Target, a glutaredoxin 2 C-terminal domain-containing protein from a eukaryote: MSDRTDLKAWQKSVQQPLRLLQRPRYVKTYLPEFVTRSSKDAFVKNHQLPPYEKPDWKSDKFTMDERWALYNDQSNDAALIAEVNEKLKDLEPLICCEDCCTEGGLSLDDIDLWSRLRSLTIVKGLVFPPKVRAYMDNLAEKGDCPLYDAIAI

Starting design, a 67-residue minibinder: SRERRERDRMILQLAGHMARLSPAIELNEEARERARREFEERIRGASPEDRERLEEIFESWVADYRS

This is the structural model for those sequences.
């Protein structure tokens, strides 16, 4: 099996806007890993938001209140969601069908792609193209691993 | 075939395992190491070629989330 560099390029193209959307949502939902304030604080301190770099983010240049203010700032969310929605249109032709991403049936490529797509479902307002939506739903059902739709914000 | 169905089940189980690790991967190094050990256990029965590729997928996934 050759490496799917097209899928990797797509994933890289959405990385920055998704970090701005996903990281705040992890600490604002009731995922088991983030139920306590101390676990939320630890995550926030260790996970910078673009455009900041991790060394500065973790240093005394920021207080915890300033980090939380940036995590809580949703003023750009609508624009970020629109950007990701445009890029999701680019994903649809890369997936061969609703049951697997690479021709020939389920493969190791699905482990990589589907696991990443599941995390996107924590963002309310993302619009998955029909083939992508069906792919995500089918593997969630067959693998008994629920998507985050019910807790999306 | 029976072999295809067993491989499909392994793929689905590993995809779900990776998906559930996403918050843990971003949380701390101890959670990542525990996840790596569990991943290695789940792939023990796979072919040598599949194990090598699966380890590459896992490490690439971890690297993407650590940065």
């Amino acid at each position: 099996m050759s490496d799917r560099t097209d899928l990797k390029a797509w994933q890289k193209s959405v990385q920055q806007p998704l970090r701005l959307l996903q990281r705040p949502r992890y600490v604002k939902t009731y995922l088991p890993e983030f139920v306590t304030r101390s676990s939320k604080d630890a995550f926030v301190k260790n996970h910078q938001l673009p455009p900041y770099e991790k060394p500065d983010w973790k240093s005394d240049k920021f207080t915890m209140d300033e980090r939380w203010a940036l995590y809580n700032d949703q003023s750009n969310d609508a624009a970020l969601i629109a950007e990701v929605n445009e890029k999701l249109k680019d994903l649809e032709p890369l997936i061969c069908c609703e049951d697997c991403c690479t021709e020939g049936g389920l493969s190791l490529d699905d482990i990589d792609l589907w696991s990443r797509l599941r995390s996107l479902t924590i963002v309310k307002g993302l619009v998955f193209p029909p083939k992508v939506r069906a792919y995500m739903d089918n593997l969630a059902e067959k693998g008994d691993c629920p998507l985050y739709d019910a807790i999306a914000i | 075939s029976r072999e295809r169905r067993e491989r499909d089940r392994m793929i689905l189980q590993l995809a779900g395992h990776m998906a559930r690790l996403s918050p843990a991967i971003e949380l701390n190094e101890e959670a990542r190491e525990r996840a790596r050990r569990e991943f290695e256990e789940r792939i023990r029965g796979a072919s040598p070629e599949d194990r090598e590729r699966l380890e590459e997928i896992f490490e690439s996934w971890v690297a993407d989330y650590r940065s």

The site is largely helical. The target offers a hydrophobic patch around Leu106, Leu108 and Ile111, a mostly polar stretch from Asp112 to Arg118, and an aromatic group made of Tyr26, Phe34, Phe43 and His47. The binder meets these with helices 1 and 3, and its C-terminal end reaches target Arg19, Gln48 and Lys54. All structures here are modelled, so every effect on binding is a prediction rather than a measurement.

Each step modifies the incumbent, the best design so far, and its substitutions carry forward only if they improve on it.

Step 1 is p.Asp64Leu, which in terms of predicted binding is a setback from the starting design. Binder Asp64, near the end of helix 3, forms a salt bridge with target Arg116. Leucine rests against Arg116 and target Gln15 but cannot pair with a charge, and binder Trp61 also loses its hydrogen bond to target Ser115. The added packing seems a poor trade for those polar interactions.

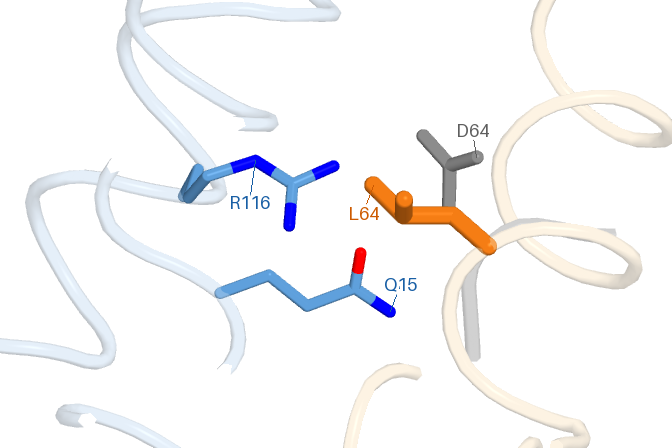
Substitution p.Asp64Leu beside target Gln15 and Arg116, with the old side chain gray, the new one orange and target residues blue. These views use one predicted model apiece and draw its polar contacts as dashes; some don't hold up in repeat predictions, and the text doesn't count them.

Step 2 alters the binder by p.Ile11Leu/p.Arg66Met, and its modelled grip loosens. On helix 1, binder Ile11 lies against target Leu106, Ser107 and Ile111, whereas leucine, branching farther from the backbone, misses Ile111. The hydrogen bond from binder Arg4 to the backbone of target Gly104 also goes. Met66 preserves a backbone hydrogen bond to target Lys54, which makes position 11 the likelier cause, though the two substitutions are not separated.

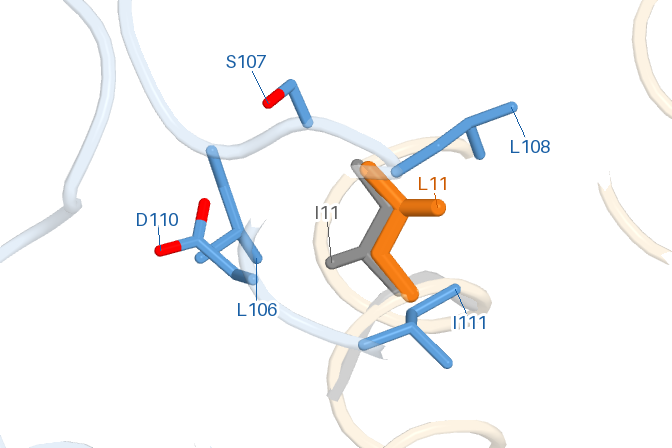
Substitution p.Ile11Leu among target Leu106, Ser107, Leu108, Asp110 and Ile111.

With p.Leu14Val/p.Leu54Pro in place at step 3, the binder is predicted to underperform the incumbent by a wide margin. Binder Leu14 normally covers target Ile111, and binder Leu54 covers target Leu108. The variant cannot be placed reliably, so there are no new contacts to read. Proline lacks the backbone amide hydrogen that a helix uses and plausibly disrupts helix 3, but the shorter valine may contribute too.

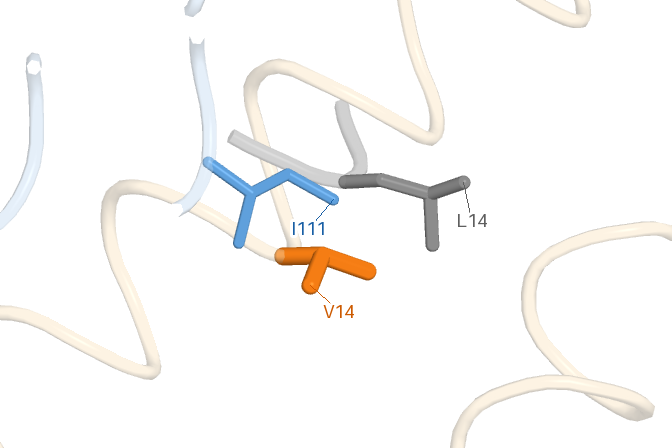
Substitution p.Leu14Val next to target Ile111.

Introducing p.Ile11Thr at step 4 decreases the computed affinity. Threonine is branched like isoleucine and still touches target Leu106, Ser107 and Ile111, but it is smaller and brings a hydroxyl to a mostly nonpolar surface. Binder Leu54 picks up target Ile111, while binder Arg4 again loses its hydrogen bond. Together with step 2, this suggests that both the shape and the hydrophobicity of isoleucine matter.

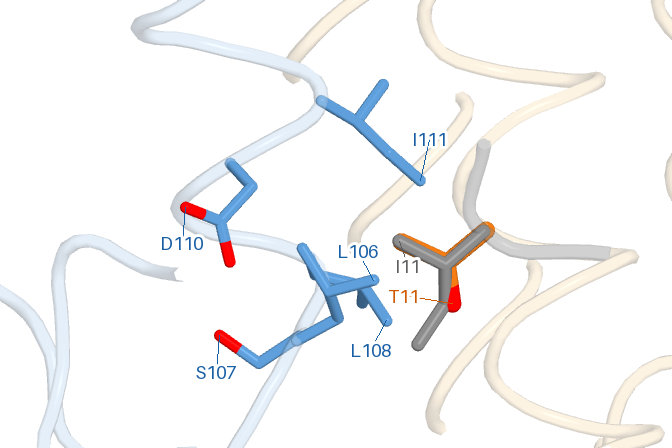
Substitution p.Ile11Thr with target Leu106, Ser107, Leu108, Asp110 and Ile111.

At step 5, p.Arg20Leu renders the binder much less potent in the prediction. Binder Arg20 on helix 1 hydrogen-bonds to the backbone of target Asp144 and leans on Cys145, despite the like charge of target Arg118 nearby. Leucine only grazes target Glu33 and Arg118, and binder Ile57 parts from target Asp112. In this pose, arginine's reach to the loop appears to outweigh any repulsion.

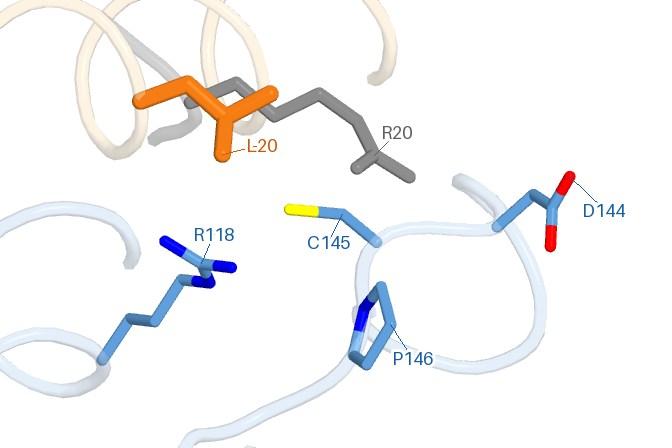
Substitution p.Arg20Leu near target Arg118, Asp144, Cys145 and Pro146.

Step 6, p.Arg4Phe, is a loss in expected binding. Phenylalanine cannot donate the hydrogen bond that binder Arg4, early in helix 1, gives to the backbone of target Gly104, and it finds no lasting contact of its own. Farther along, binder Pro23 shifts from target Glu33 to Tyr26, and binder Glu26 leaves target Phe43. The arginine may help to tether this end of the helix.

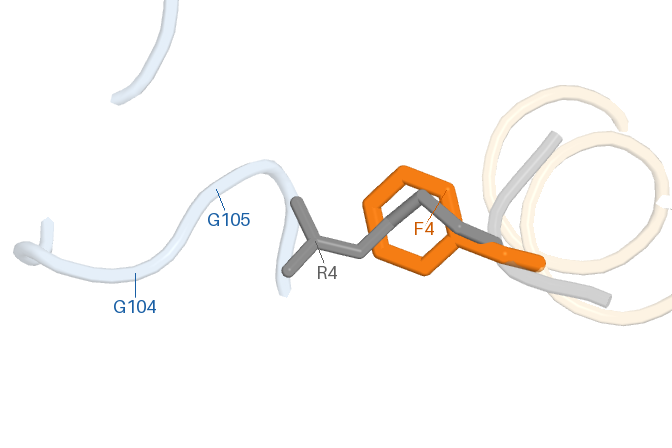
Substitution p.Arg4Phe by target Gly104 and Gly105.

Step 7 changes the binder by p.Leu12Gln/p.Ile57Arg, which greatly weakens its predicted hold. In the incumbent, binder Leu12 sits among target Leu106, Leu139 and Lys142, and binder Ile57 meets target Leu108 and Asp112. No trustworthy arrangement emerges for the variant. Putting polar and charged groups at two hydrophobic contacts is a plausible cause, but the blame cannot be divided.

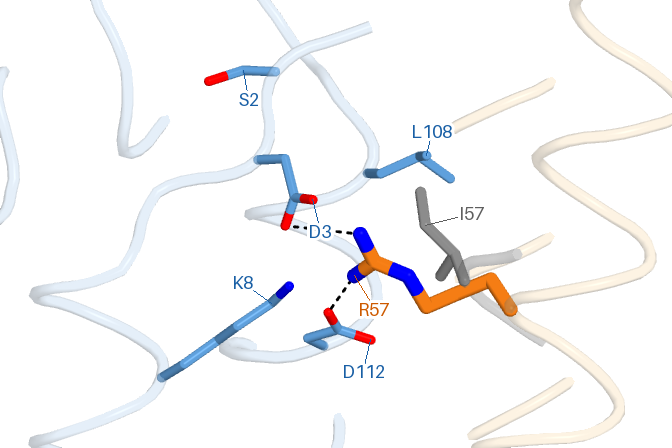
Substitution p.Ile57Arg with target Ser2, Asp3, Lys8, Leu108 and Asp112.

With p.Glu26Phe in place at step 8, the binder is predicted to outperform the incumbent. Binder Glu26, late in helix 1, has a salt bridge to target Arg23 and contacts with target Tyr26, Phe43 and His47. Phenylalanine holds no consistent contact in this model, and the visible gain is elsewhere, a hydrogen bond from binder Ser60 to target Arg116. Removing a charge from aromatic surroundings may help, but the contacts do not really explain the result. This variant becomes the incumbent.

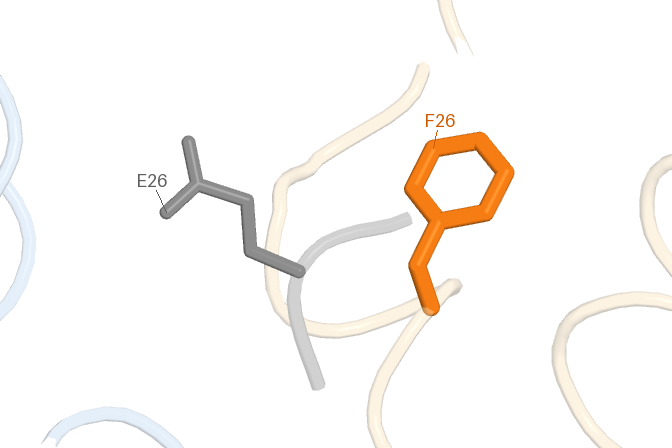
Substitution p.Glu26Phe, with the old binder laid onto the new pose and no target residue near enough to draw.

Introducing p.Ala19Gly/p.Pro23Ile at step 9 increases the computed affinity. Binder Pro23 by now only brushes target Tyr26, Phe34 and Phe43, whereas isoleucine settles against those rings and restores a backbone amide hydrogen to helix 1. Glycine gives up the contacts of binder Ala19 with target Trp114, Ser115 and Arg118, but binder Ala15 moves from target Ile111 to Trp114 and Ser115. Binder Arg20 lets go of target Asp144 and Cys145. Better filling of the aromatic group is a reasonable explanation, although neither substitution is tested alone. Both join Phe26 in the new incumbent.

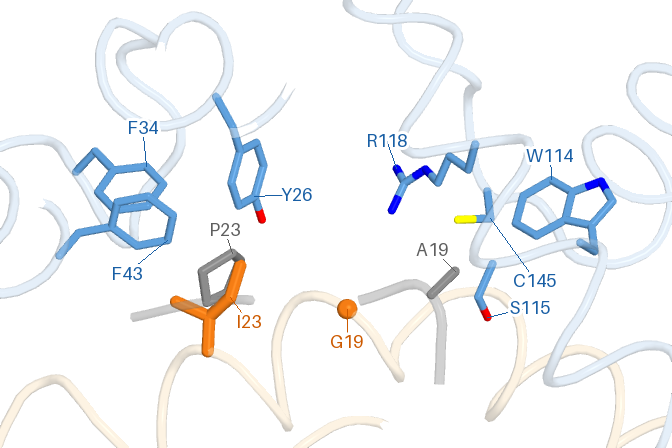
Substitutions p.Ala19Gly/p.Pro23Ile with target Tyr26, Phe34, Phe43, Trp114, Ser115 and Arg118.

At step 10, p.Leu27Ala renders the modelled binder far less potent. Binder Leu27 on helix 1 makes only glancing contact with target Glu33, Ser39 and Ala42, and alanine comes to rest on target Phe34. Meanwhile binder Tyr65 moves from target Phe43 to Tyr26. That hints at a rearrangement around the aromatic group, but does not account for so large a loss.

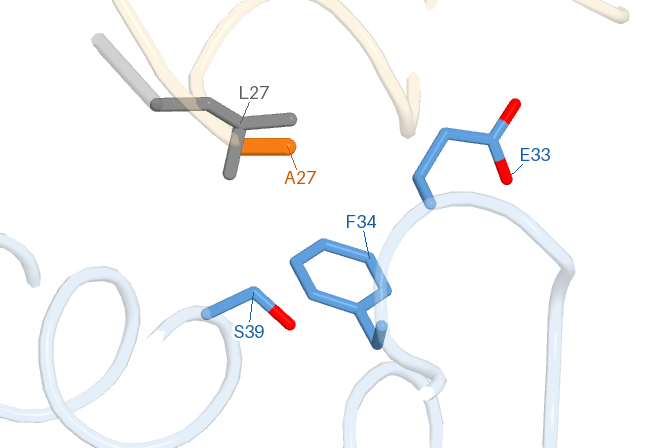
Substitution p.Leu27Ala beside target Glu33, Phe34 and Ser39.

Step 11, p.Ser22Arg/p.Tyr65Ala, is a large setback in predicted binding. Binder Ser22 has no regular partner, while arginine gains a salt bridge to target Asp112 and a hydrogen bond to Ser115, at the price of approaching positively charged target Arg116. On helix 3, alanine removes the ring that binder Tyr65 lays against target Phe43 and His47. Lost aromatic packing, charge repulsion or both could outweigh the new polar bonds.

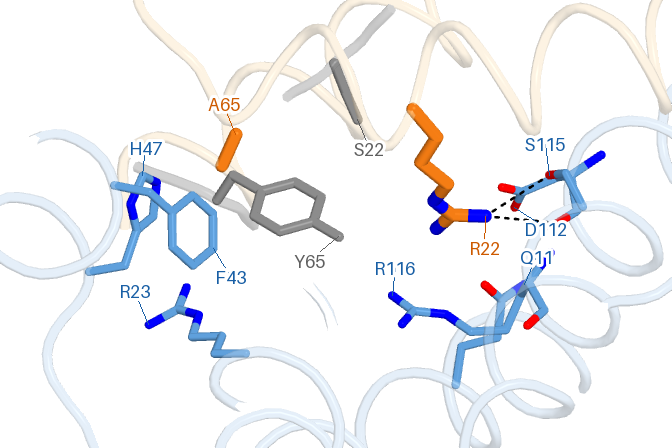
Substitutions p.Ser22Arg/p.Tyr65Ala with target Phe43, His47, Asp112, Ser115 and Arg116.

Step 12 alters the binder by p.Ala15Asp, and its expected grip slackens sharply. Binder Ala15 fits against target Trp114, with a backbone hydrogen bond to Ser115. Aspartate also bonds to Ser115 and adds contact with target Ile111, but binder Asp64 loses its hydrogen bond to target Gln15 and its salt bridge to Arg19. Stripping water from a carboxylate beside nonpolar side chains probably costs more than the new contacts return.

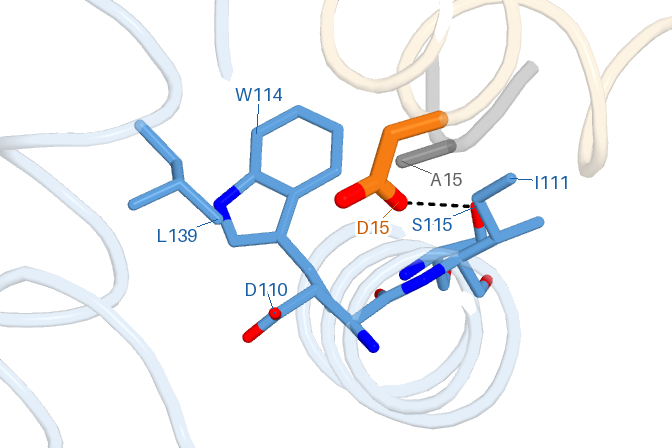
Substitution p.Ala15Asp among target Asp110, Ile111, Trp114, Ser115 and Leu139.

Carrying p.Leu12Ala at step 13, the binder falls far short of the incumbent in predicted binding. Binder Leu12 spans target Leu106, Leu139, Lys142 and Gly143, of which alanine reaches only Lys142. New contacts from binder Ala15 and Met18 to target Ile111 do not compensate. The likely cost is an underfilled hydrophobic pocket, a reading consistent with the glutamine variant in step 7.

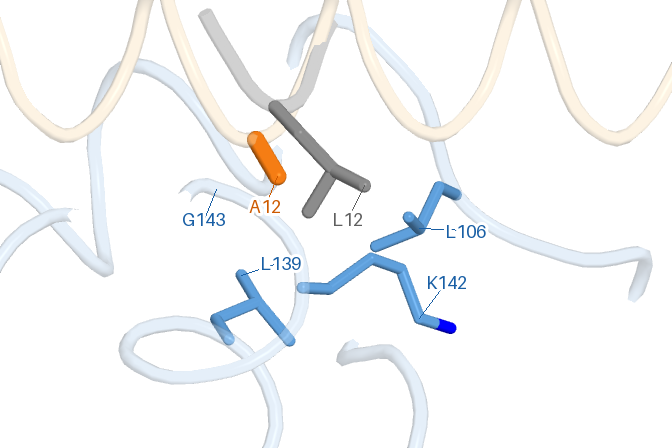
Substitution p.Leu12Ala with target Leu106, Leu139, Lys142 and Gly143.

Introducing p.Leu27Ala/p.Trp61His at step 14 leaves the computed affinity about unchanged. On helix 3, histidine keeps the hydrogen bond of binder Trp61 to target Asp112 and its contact with Arg116, though not with Ser115. Binder Ala27 now lies against target Glu33 and Phe34. Since p.Leu27Ala alone is very costly, histidine appears to offset it, by a route the contacts leave unclear. Neither substitution is kept.

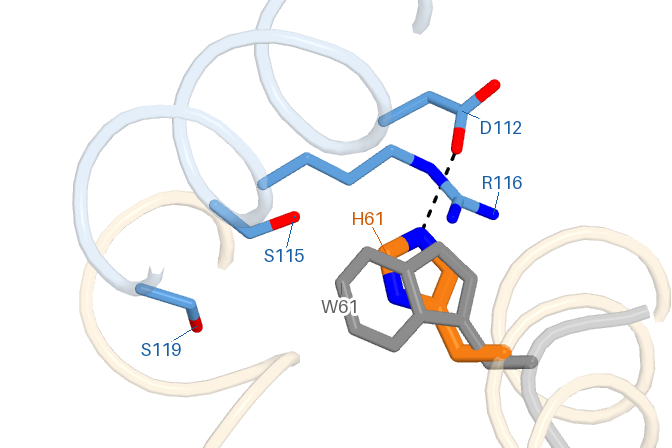
Substitution p.Trp61His near target Asp112, Ser115, Arg116 and Ser119.

At step 15, p.Arg20Thr makes the binder neither appreciably more nor less potent in the prediction, and the incumbent stays. Binder Arg20 now merely skims target Tyr26 and Glu33, and threonine does much the same, also brushing target Tyr148. The contrast with step 5 probably arises because arginine no longer has its loop contacts to lose, although the replacement residues also differ.

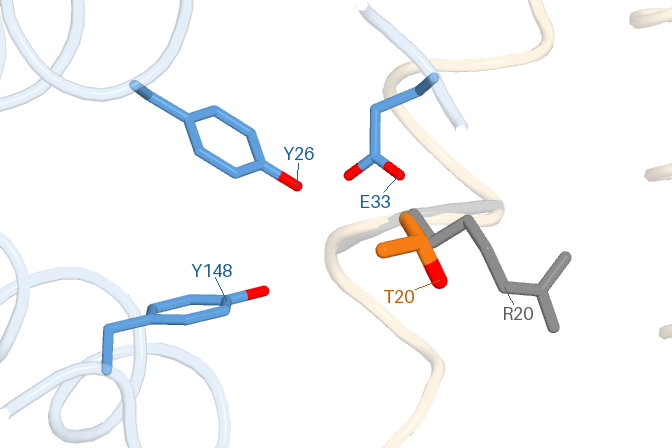
Substitution p.Arg20Thr by target Tyr26, Glu33 and Tyr148.

Step 16, p.Tyr65Phe, is a move backward in modelled binding. Phenylalanine still meets target His47, but lacks the backbone hydrogen bond that binder Tyr65 makes there and the contact with target Phe43. The tyrosine hydroxyl has no evident target partner in the incumbent, so it may act indirectly by positioning the ring.

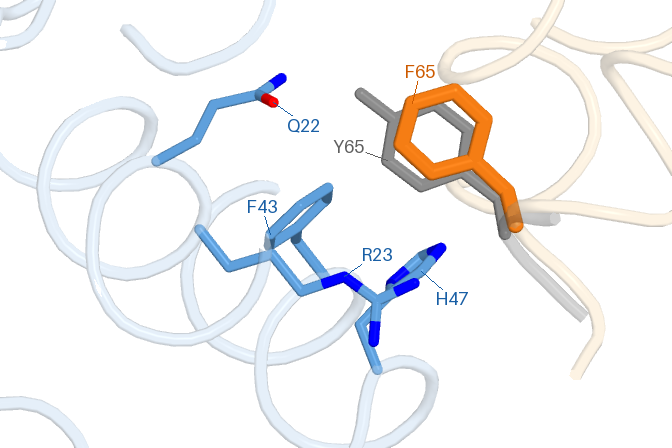
Substitution p.Tyr65Phe with target Gln22, Arg23, Phe43 and His47.

The best design overall is the incumbent from step 9, p.Ala19Gly/p.Pro23Ile/p.Glu26Phe, which has a confidently modelled interface and is predicted to bind better than the start.

Its sequence: SRERRERDRMILQLAGHMGRLSIAIFLNEEARERARREFEERIRGASPEDRERLEEIFESWVADYRS

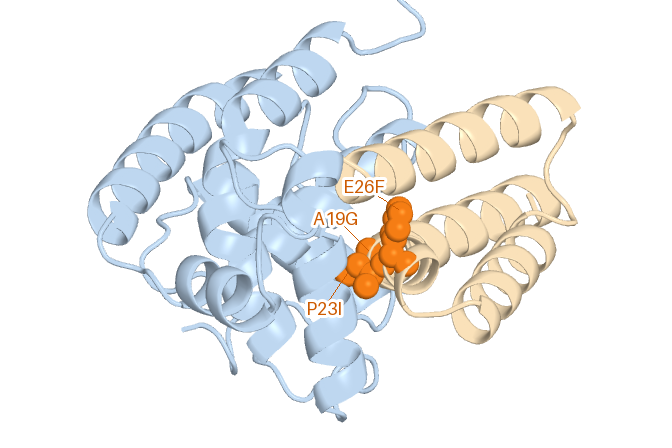
The whole final complex, with the target pale blue, the binder pale orange and the side chains that differ from the start as orange spheres.

For this target, the predictions favor aliphatic side chains over the hydrophobic patch: binder Ile11 and Leu14 on target Ile111, a full-sized Leu12 between target Leu106 and Leu139, and binder Leu54 and Ile57 on target Leu108. Of these, only positions 11 and 12 are tested singly. Binder position 15, against target Trp114, does better small and uncharged.

Around the aromatic group, the models favor binder Ile23, supported only in combination with Gly19, along with tyrosine at 65 and phenylalanine at 26, which in the final complex meets target Asn46 and His47. Binder Leu27 is best retained while Trp61 is present. The polar surface suits a hydrogen-bonding ring at binder position 61, facing target Asp112, and an acid at 64, facing target Arg19 and Arg116. Binder Arg4 and Arg20 appear to matter in the starting pose, but neither holds a firm contact in the final one.

The predictions argue against shrinking the hydrophobic contacts or making them polar, placing a charge at position 15 and, less certainly, putting proline in helix 3 or arginine at 22. They also show that an added hydrogen bond or salt bridge is no assurance of better computed binding.